Designing a minibinder against the bacterial protein YjcF

The surface that this binder covered on YjcF, a putative bacterial N-acetyltransferase, was built from a helix, several strands and the loops around them. It mixed nonpolar side chains with charged ones and with exposed backbone groups available for hydrogen bonding. The binder was a 67-residue miniprotein that met this surface with two helices and a short C-terminal tail.

Target sequence: MPQFREIAHNSDDYRRACRLRQAVLRSPLGLDLFQEDLAGEADQLHFGLFEAAELLACVVAKPTSPTAVQLRQMAVDPTQQGRGYGRRLLGSVEPALVERGYTSVTLHARVPAIGFYEKLGYRLVGGEFEEVGIAHVEMQKDLDG

Starting binder sequence: NGMTPGEIPADIQALRPQLQEAVARLKAHERATAGNPDDPAVRAERRRLKRRLREVDARYAVYNPMS

Co-folded model of the target and the binder:
């Protein structure tokens, strides 16, 4: 049974998460995660869904205020995609954020995925914008604590 | 999604290189035409490349809903 864990920055699990993010989110766009400011992520929250020592999915939560976070860079192991692990990961992340005192979550959804987030209780809160030719939209969810 | 547990559809394995190619072609076109972006032929080709990228991304986003 997959287990939800917070990932310590500069741990072996963090390195696993960075490799997964690179493979899923950056390589297809011709980008290199390891040229980004990974040291600056020490101030952000890192979460993963694990089967034993194997990382199935990960996501980063960047605090934007004392009560708000932005979810960023959710990645699911390509061999495990289509099994609902992204939904399961977010379902565990949200209560963990509530326990830390957060009441609001934002994210940048790829436009074709708006329905996925709407089913999870997120709503559109901004206009469409483009990053590397890919359309995104900001979505938000209020967390009930 | 409607995927069978434990299975990766053949088309998801092909989507990553297709997305990479679509992104690379759009970026290359934008770089090559930065000096004349409003030329009708330049705009038409940019629209074609963006349409292709959105087509591939719509399939990729099923499995990867966040950047």
């Amino acid at each position: 049974m997959p287990q939800f864990r917070e990932i310590a920055h500069n741990s072996d699990d963090y390195r696993r998460a960075c490799r997964l993010r690179q493979a899923v989110l950056r390589s297809p766009l011709g980008l290199d995660l390891f040229q980004e400011d990974l040291a600056g992520e020490a101030d952000q929250l890192h979460f993963g869904l694990f089967e034993a020592a194997e990382l199935l999915a990960c996501v980063v939560a960047k605090p934007t205020s004392p009560t708000a976070v932005q979810l960023r860079q959710m990645a699911v192991d390509p061999t495990q995609q289509g099994r609902g692990y992204g939904r399961r990961l977010l379902g565990s992340v949200e209560p963990a954020l509530v326990e830390r005192g957060y009441t609001s979550v934002t994210l940048h959804a790829r436009v074709p995925a708006i329905g996925f987030y709407e089913k999870l209780g997120y709503r559109l809160v901004g206009g469409e914008f483009e990053e590397v030719g890919i359309a995104h939209v900001e979505m938000q969810k209020d967390l009930d604590g | 999604n409607g995927m069978t547990p434990g299975e990766i559809p053949a088309d998801i394995q092909a989507l990553r290189p297709q997305l990479q190619e679509a992104v690379a072609r759009l970026k290359a076109h934008e770089r090559a035409t930065a000096g004349n972006p409003d030329d009708p032929a330049v705009r038409a080709e940019r629209r074609r490349l963006k349409r292709r990228l959105r087509e591939v991304d719509a399939r990729y986003a099923v499995y990867n809903p966040m950047s």

In the starting model, the binder's first helix lay along the target's Pro28, Leu29, Thr79 and Gln81. Its second helix ran past the target's Arg110, Pro112, Glu130 and Ile134, and its tail reached in toward the strands around Met74 and Leu107.

Every structure and outcome here was computed rather than measured, so statements about binding are predictions. Each trial made one substitution in the current lead, the best design up to that point, and was compared with it.

The first trial, G6A, made no appreciable difference in silico. Gly6, early in the binder's first helix, had only grazed the target's Arg83, and alanine found no lasting contact. Alanine generally suits a helix better than glycine, but no benefit showed here, and the starting design remained the current lead.

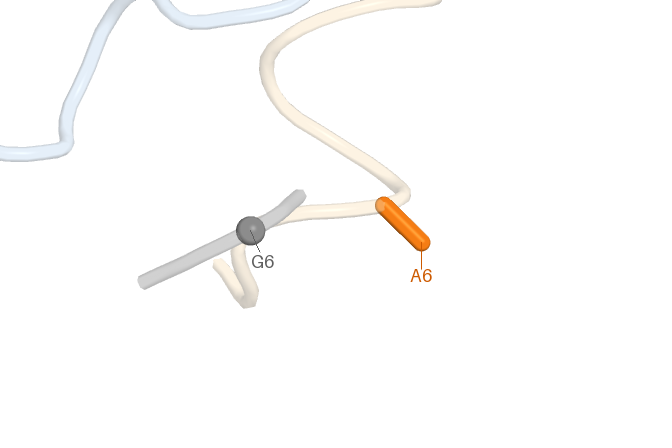
G6A, with the old binder laid onto the new pose and no target residue near enough to draw; close-ups show the old side chain in gray, the new one in orange and target residues in blue. The close-ups each come from a single predicted structure, whose polar contacts are dashed; the discussion ignores those that don't recur across predictions.

R54Q was computed to be neutral. Arg54, on the binder's second helix, had made only glancing contact with the target's Glu128, and glutamine had no steady partner. Opposite charges can sit near each other without contributing much, as these apparently did. The substitution was not kept.

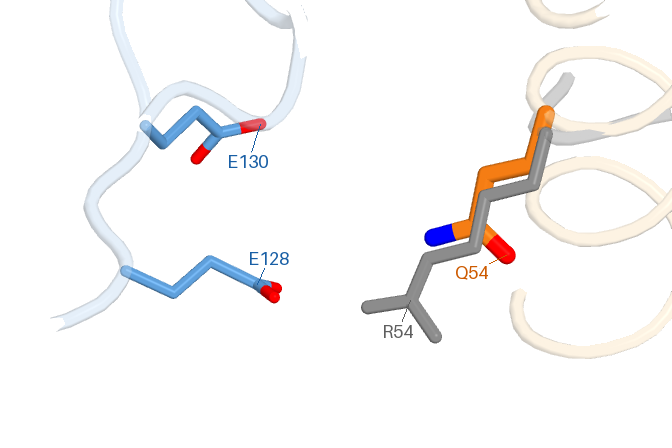
R54Q, shown with the target's Glu128 and Glu130.

With K27H, the modelled interface held about level. Lys27, on the binder's first helix, had donated a hydrogen bond to the backbone of the target's Leu29, while the shorter histidine merely brushed that residue. The bond seemed dispensable, perhaps because a flexible lysine can bond just as well with water. The current lead kept its lysine.

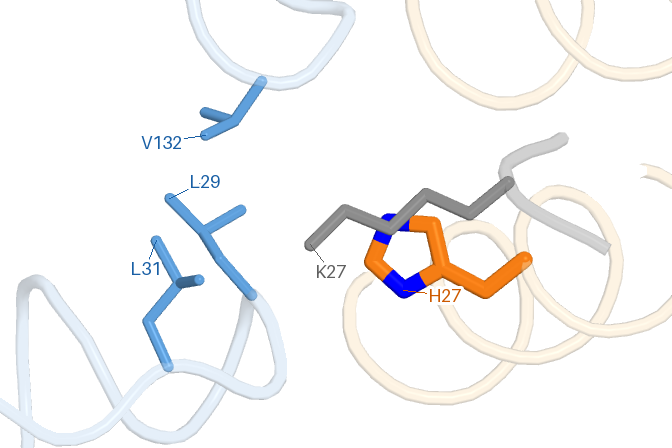
K27H, shown with the target's Leu29, Leu31 and Val132.

N64Y outperformed the current lead in silico. Asn64, at the start of the binder's tail, had rested against the target's Val24 and hydrogen-bonded to Gln81. Tyrosine preserved those interactions, extended the packing to Leu25 and Val76, and made a hydrogen bond to the backbone of Val76. Its own backbone also bonded to the target's Arg110. A few contacts elsewhere lapsed, including that of the binder's Met3 with the target's Gly82. The likely explanation was that a large ring with a polar tip could both cover the nonpolar side chains and reach a backbone partner. This design became the current lead.

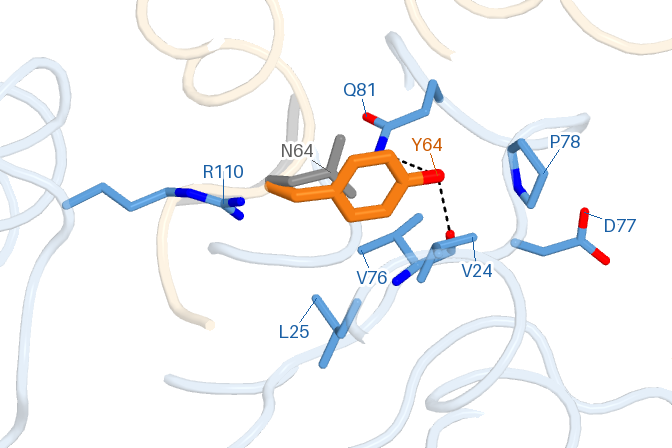
N64Y, shown with the target's Val24, Leu25, Val76, Asp77, Pro78, Gln81 and Arg110.

A58D brought a large predicted loss. Ala58, on the binder's second helix, had sat against the target's Pro112. The aspartate variant could not be placed on the target with confidence, so its contacts were uncertain. A carboxylate pressed against a proline ring would probably give up water without gaining a partner. Alanine stayed.

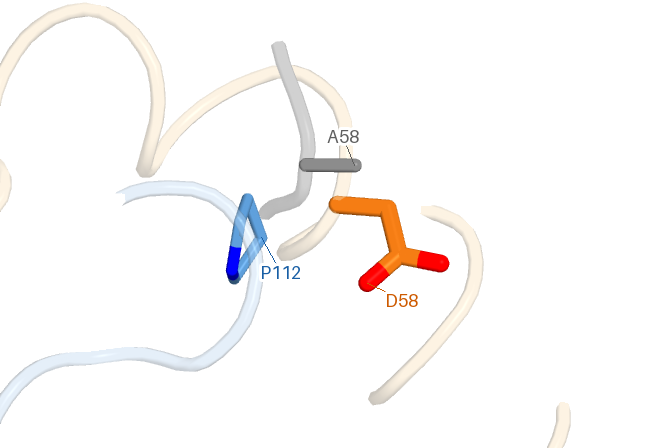
A58D, shown with the target's Pro112.

The predicted effect of Y63F was negligible. Tyr63, at the end of the binder's second helix, had leaned on the target's Gln81 and bonded to it through its own backbone. Phenylalanine did the same, suggesting that the hydroxyl added little here. The current lead was unchanged.

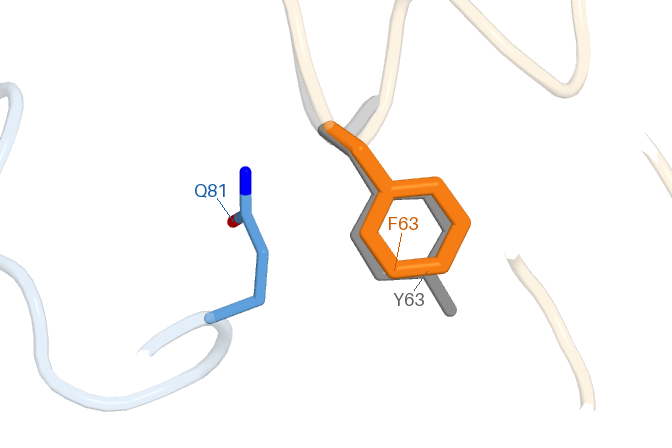
Y63F, shown with the target's Gln81.

M66K was computed to be strongly unfavorable. Met66, in the binder's tail, had nestled among the target's Leu71, Arg72, Gln73, Met74, Leu107 and Tyr117. With lysine, no reliable bound arrangement emerged. The two side chains are similarly long and flexible, but lysine ends in a charge, which was probably costly in a pocket with so much nonpolar lining. The substitution was dropped.

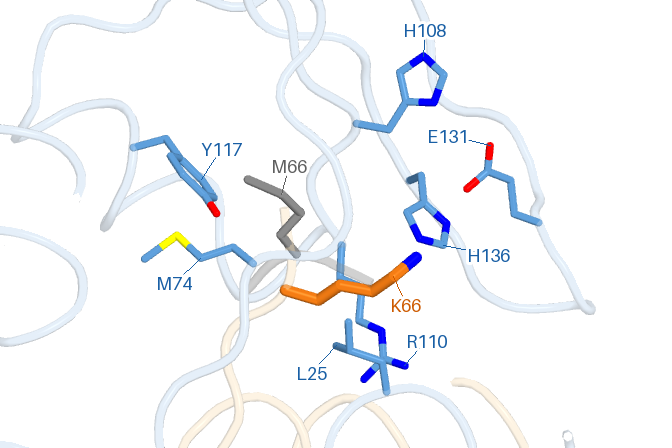
M66K, shown with the target's Leu25, Met74, His108, Arg110, Tyr117, Glu131 and His136.

R16A gave a predicted gain. In the current lead, Arg16 of the binder's first helix had only skimmed the target's Ala23, Val24 and Pro78, and alanine in turn lightly touched Pro28. These faint contacts did not explain the result. One possibility was that removing a long, charged side chain with no firm partner let the helix settle more easily. R16A was carried forward alongside N64Y.

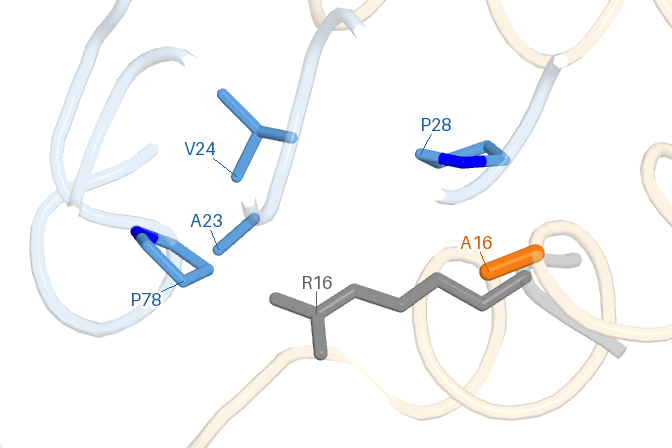
R16A, shown with the target's Ala23, Val24, Pro28 and Pro78.

The modelled interface deteriorated sharply with D57I. Asp57, on the binder's second helix, had formed a salt bridge with the target's Arg110 while lying against that residue and Ile134. The isoleucine variant yielded no trustworthy model of the complex. Although isoleucine might have suited the neighboring Ile134, it could not pair with the arginine, and that loss plausibly dominated. Aspartate was retained.

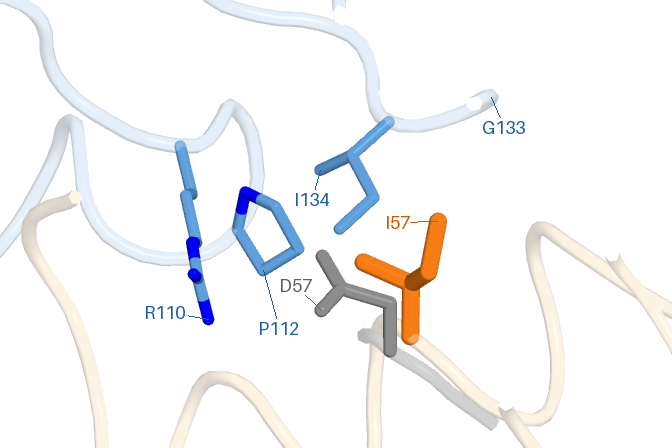
D57I, shown with the target's Arg110, Pro112, Gly133 and Ile134.

P9Y outperformed the current lead by a wide margin in silico. Pro9, in the binder's first helix, had only just reached the target's Pro78 and Gln81. Tyrosine settled against Pro78 and Thr79. Meanwhile, the binder's Ile8 traded the target's Pro78 for Gln81, and its Tyr64 also gained packing with Gln81. Aromatic rings stack well against proline, which may explain the benefit, although removing a proline could also have changed the local backbone. The current lead now carried P9Y/R16A/N64Y.

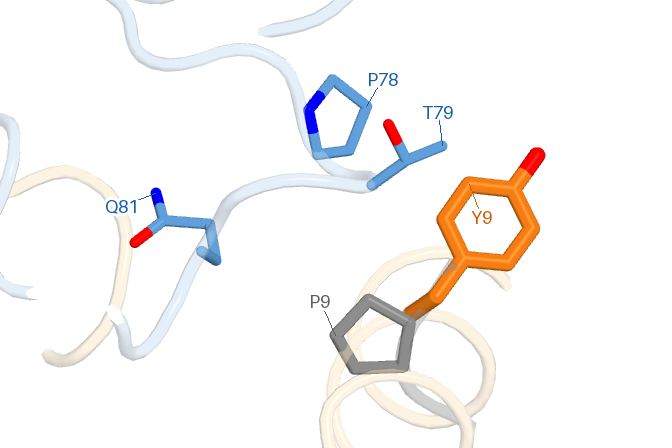
P9Y, shown with the target's Pro78, Thr79 and Gln81.

For P65D, the predicted effect was strongly negative. Pro65, in the binder's tail, had fitted against the target's Met74, Phe116 and Tyr117, with a hydrogen bond between its backbone and that of Arg110. The position of the aspartate variant on the target was too uncertain to interpret. Putting a charge against this nonpolar cluster, and loosening a tail that proline had stiffened, could both have hurt. Proline stayed.

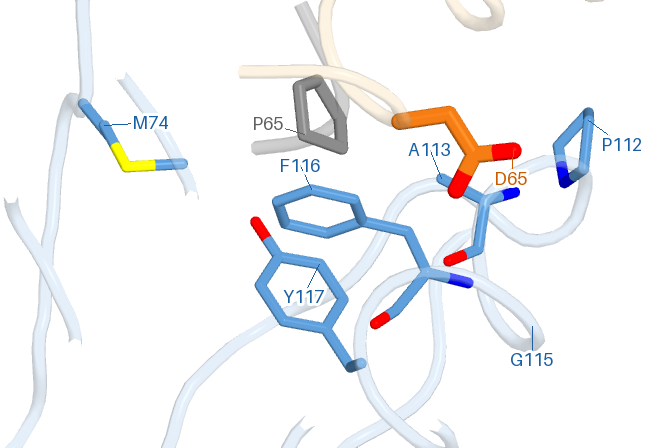
P65D, with the variant laid onto the earlier design's pose, shown with the target's Met74, Pro112, Ala113, Gly115, Phe116 and Tyr117.

A61E underperformed badly in silico. Ala61, on the binder's second helix, had been tucked against the target's Arg110 and Pro112. Glutamate touched the same residues but formed no salt bridge with the arginine. Around it, the binder's Ala58, Pro65 and Met66 lost contact with the target's Pro112, Met74 and Gln73, respectively. New backbone hydrogen bonds from the binder's Ser67 to the target's Gln73 and His108 evidently did not compensate. The larger, charged side chain seemed to disturb a close fit, and it was not adopted.

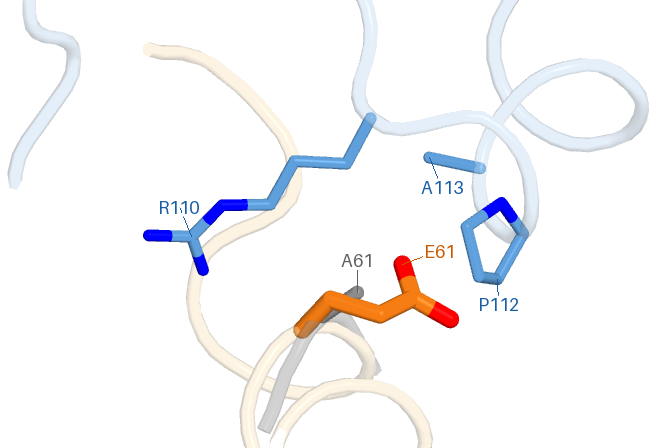
A61E, shown with the target's Arg110, Pro112 and Ala113.

A large predicted loss followed L19E. Leu19, on the binder's first helix, had covered the target's Pro28 and Leu29. In the variant the binder shifted, and glutamate lay against the target's Ile134 instead. Contacts farther along the helix were reshuffled, with the binder's Tyr9 leaving the target's Thr79, and its Ile8 and Ile12 leaving Gln81. The leucine had probably helped to position the whole helix through a nonpolar contact that glutamate could not supply. The current lead stood.

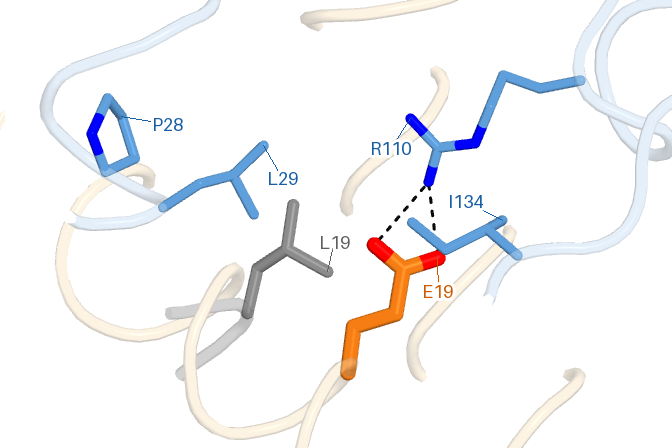
L19E, shown with the target's Pro28, Leu29, Arg110 and Ile134.

Y60I was computed to be highly unfavorable. Tyr60, on the binder's second helix, had lain against the target's Pro28 and hydrogen-bonded to the backbone of Val24. Isoleucine did neither and only grazed Arg110. It apparently lacked the reach as well as the hydroxyl, and tyrosine was kept.

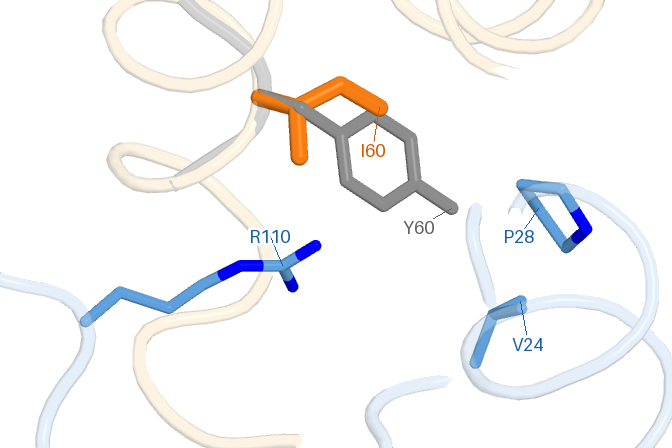
Y60I, shown with the target's Val24, Pro28 and Arg110.

With Y60L, the modelled interface also deteriorated steeply. Leucine likewise lost the target's Val24 and Pro28, leaving only a faint touch on Arg110. Since leucine is comfortable in helices, the shared result pointed to the missing tyrosine interactions more than to isoleucine's branching near the backbone. Neither variant separated the value of the ring from that of its hydroxyl. Tyr60 again remained.

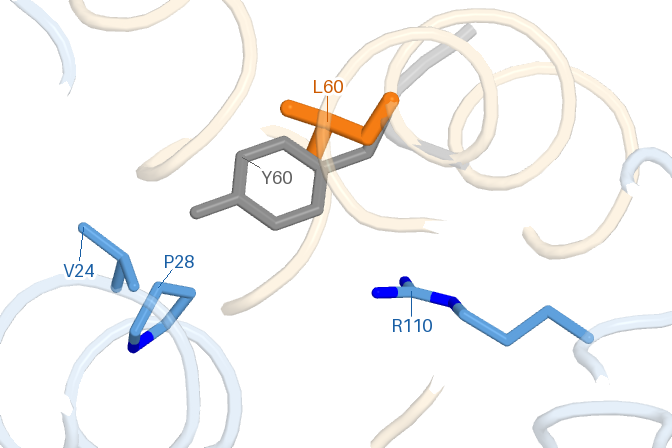
Y60L, shown with the target's Val24, Pro28 and Arg110.

M66K, tried again now that the current lead included P9Y and R16A, once more produced a large predicted loss. This time the model showed lysine abandoning methionine's pocket around the target's Leu71, Met74, Leu107 and Tyr117. It lay against Arg110 and formed a salt bridge with Glu131, but also came near the like charge of Arg26. The binder's Pro65 lost its contact with the target's Met74 as well. The new salt bridge appeared to be a poor exchange for a filled pocket, and methionine stayed.

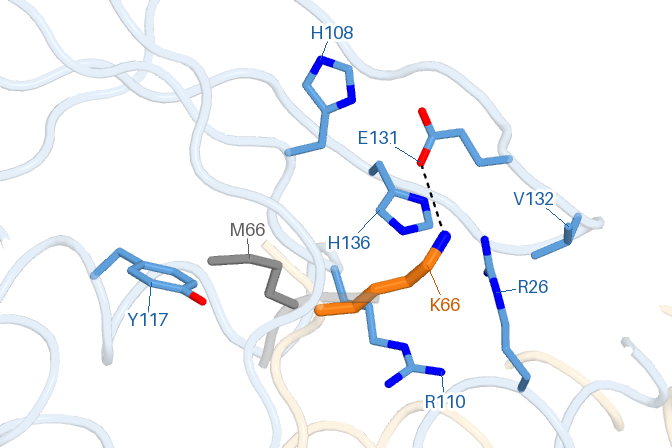
M66K, shown with the target's Arg26, His108, Arg110, Tyr117, Glu131, Val132 and His136.

A58V left predicted binding essentially unchanged. Valine sat against the target's Pro112 just as alanine had, although the binder's Leu19 lost its contact with the target's Pro28. Because a somewhat larger nonpolar residue was tolerated, the earlier loss with aspartate more likely reflected charge than size. The substitution was not carried forward.

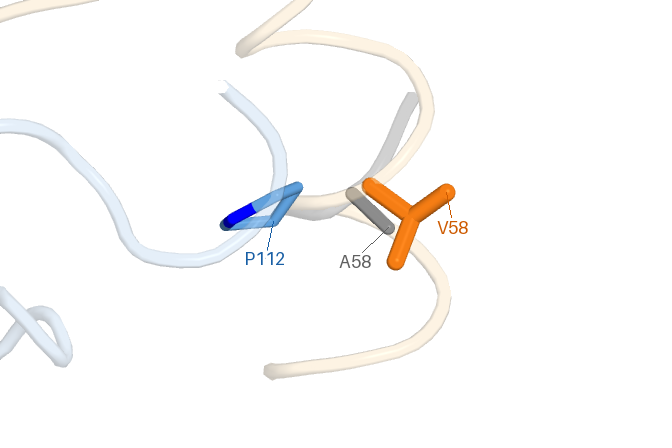
A58V, shown with the target's Pro112.

The best design overall was therefore P9Y/R16A/N64Y. It far outperformed the starting design in silico, and its interface was predicted with confidence.

Final binder sequence: NGMTPGEIYADIQALAPQLQEAVARLKAHERATAGNPDDPAVRAERRRLKRRLREVDARYAVYYPMS

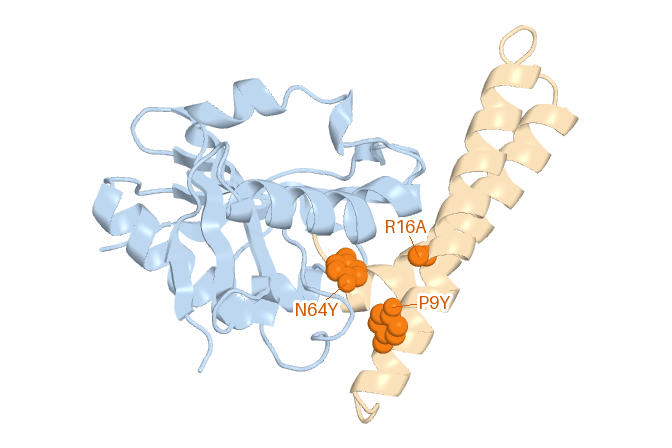
The whole final complex, with the target in pale blue, the binder in pale orange and the side chains that differ from the start as orange spheres.

For this target, the predictions favored a closely fitted, largely nonpolar binder tail. That meant tyrosine at position 64 against the target's Val24, Leu25 and Val76, proline at 65 against Met74, Phe116 and Tyr117, and methionine at 66 in the pocket by Leu71 and Leu107. On the binder's second helix, they favored aspartate at 57 to pair with the target's Arg110, and tyrosine at 60 to reach Pro28 and the backbone of Val24. Beside the target's Pro112, the binder did best in silico with alanine or valine at 58 and alanine at 61. On its first helix, the preferences were tyrosine at 9 over the target's Pro78 and Thr79, alanine rather than arginine at 16, and leucine at 19 over Pro28 and Leu29.

Binder positions 6, 27, 54 and 63 tolerated the substitutions tried, with no predicted gain. The changes to avoid, by these predictions, were the charged residues tried at the snug positions 19, 58, 61, 65 and 66, and aliphatic replacements for Asp57 or Tyr60, whose polar groups already had partners on the target.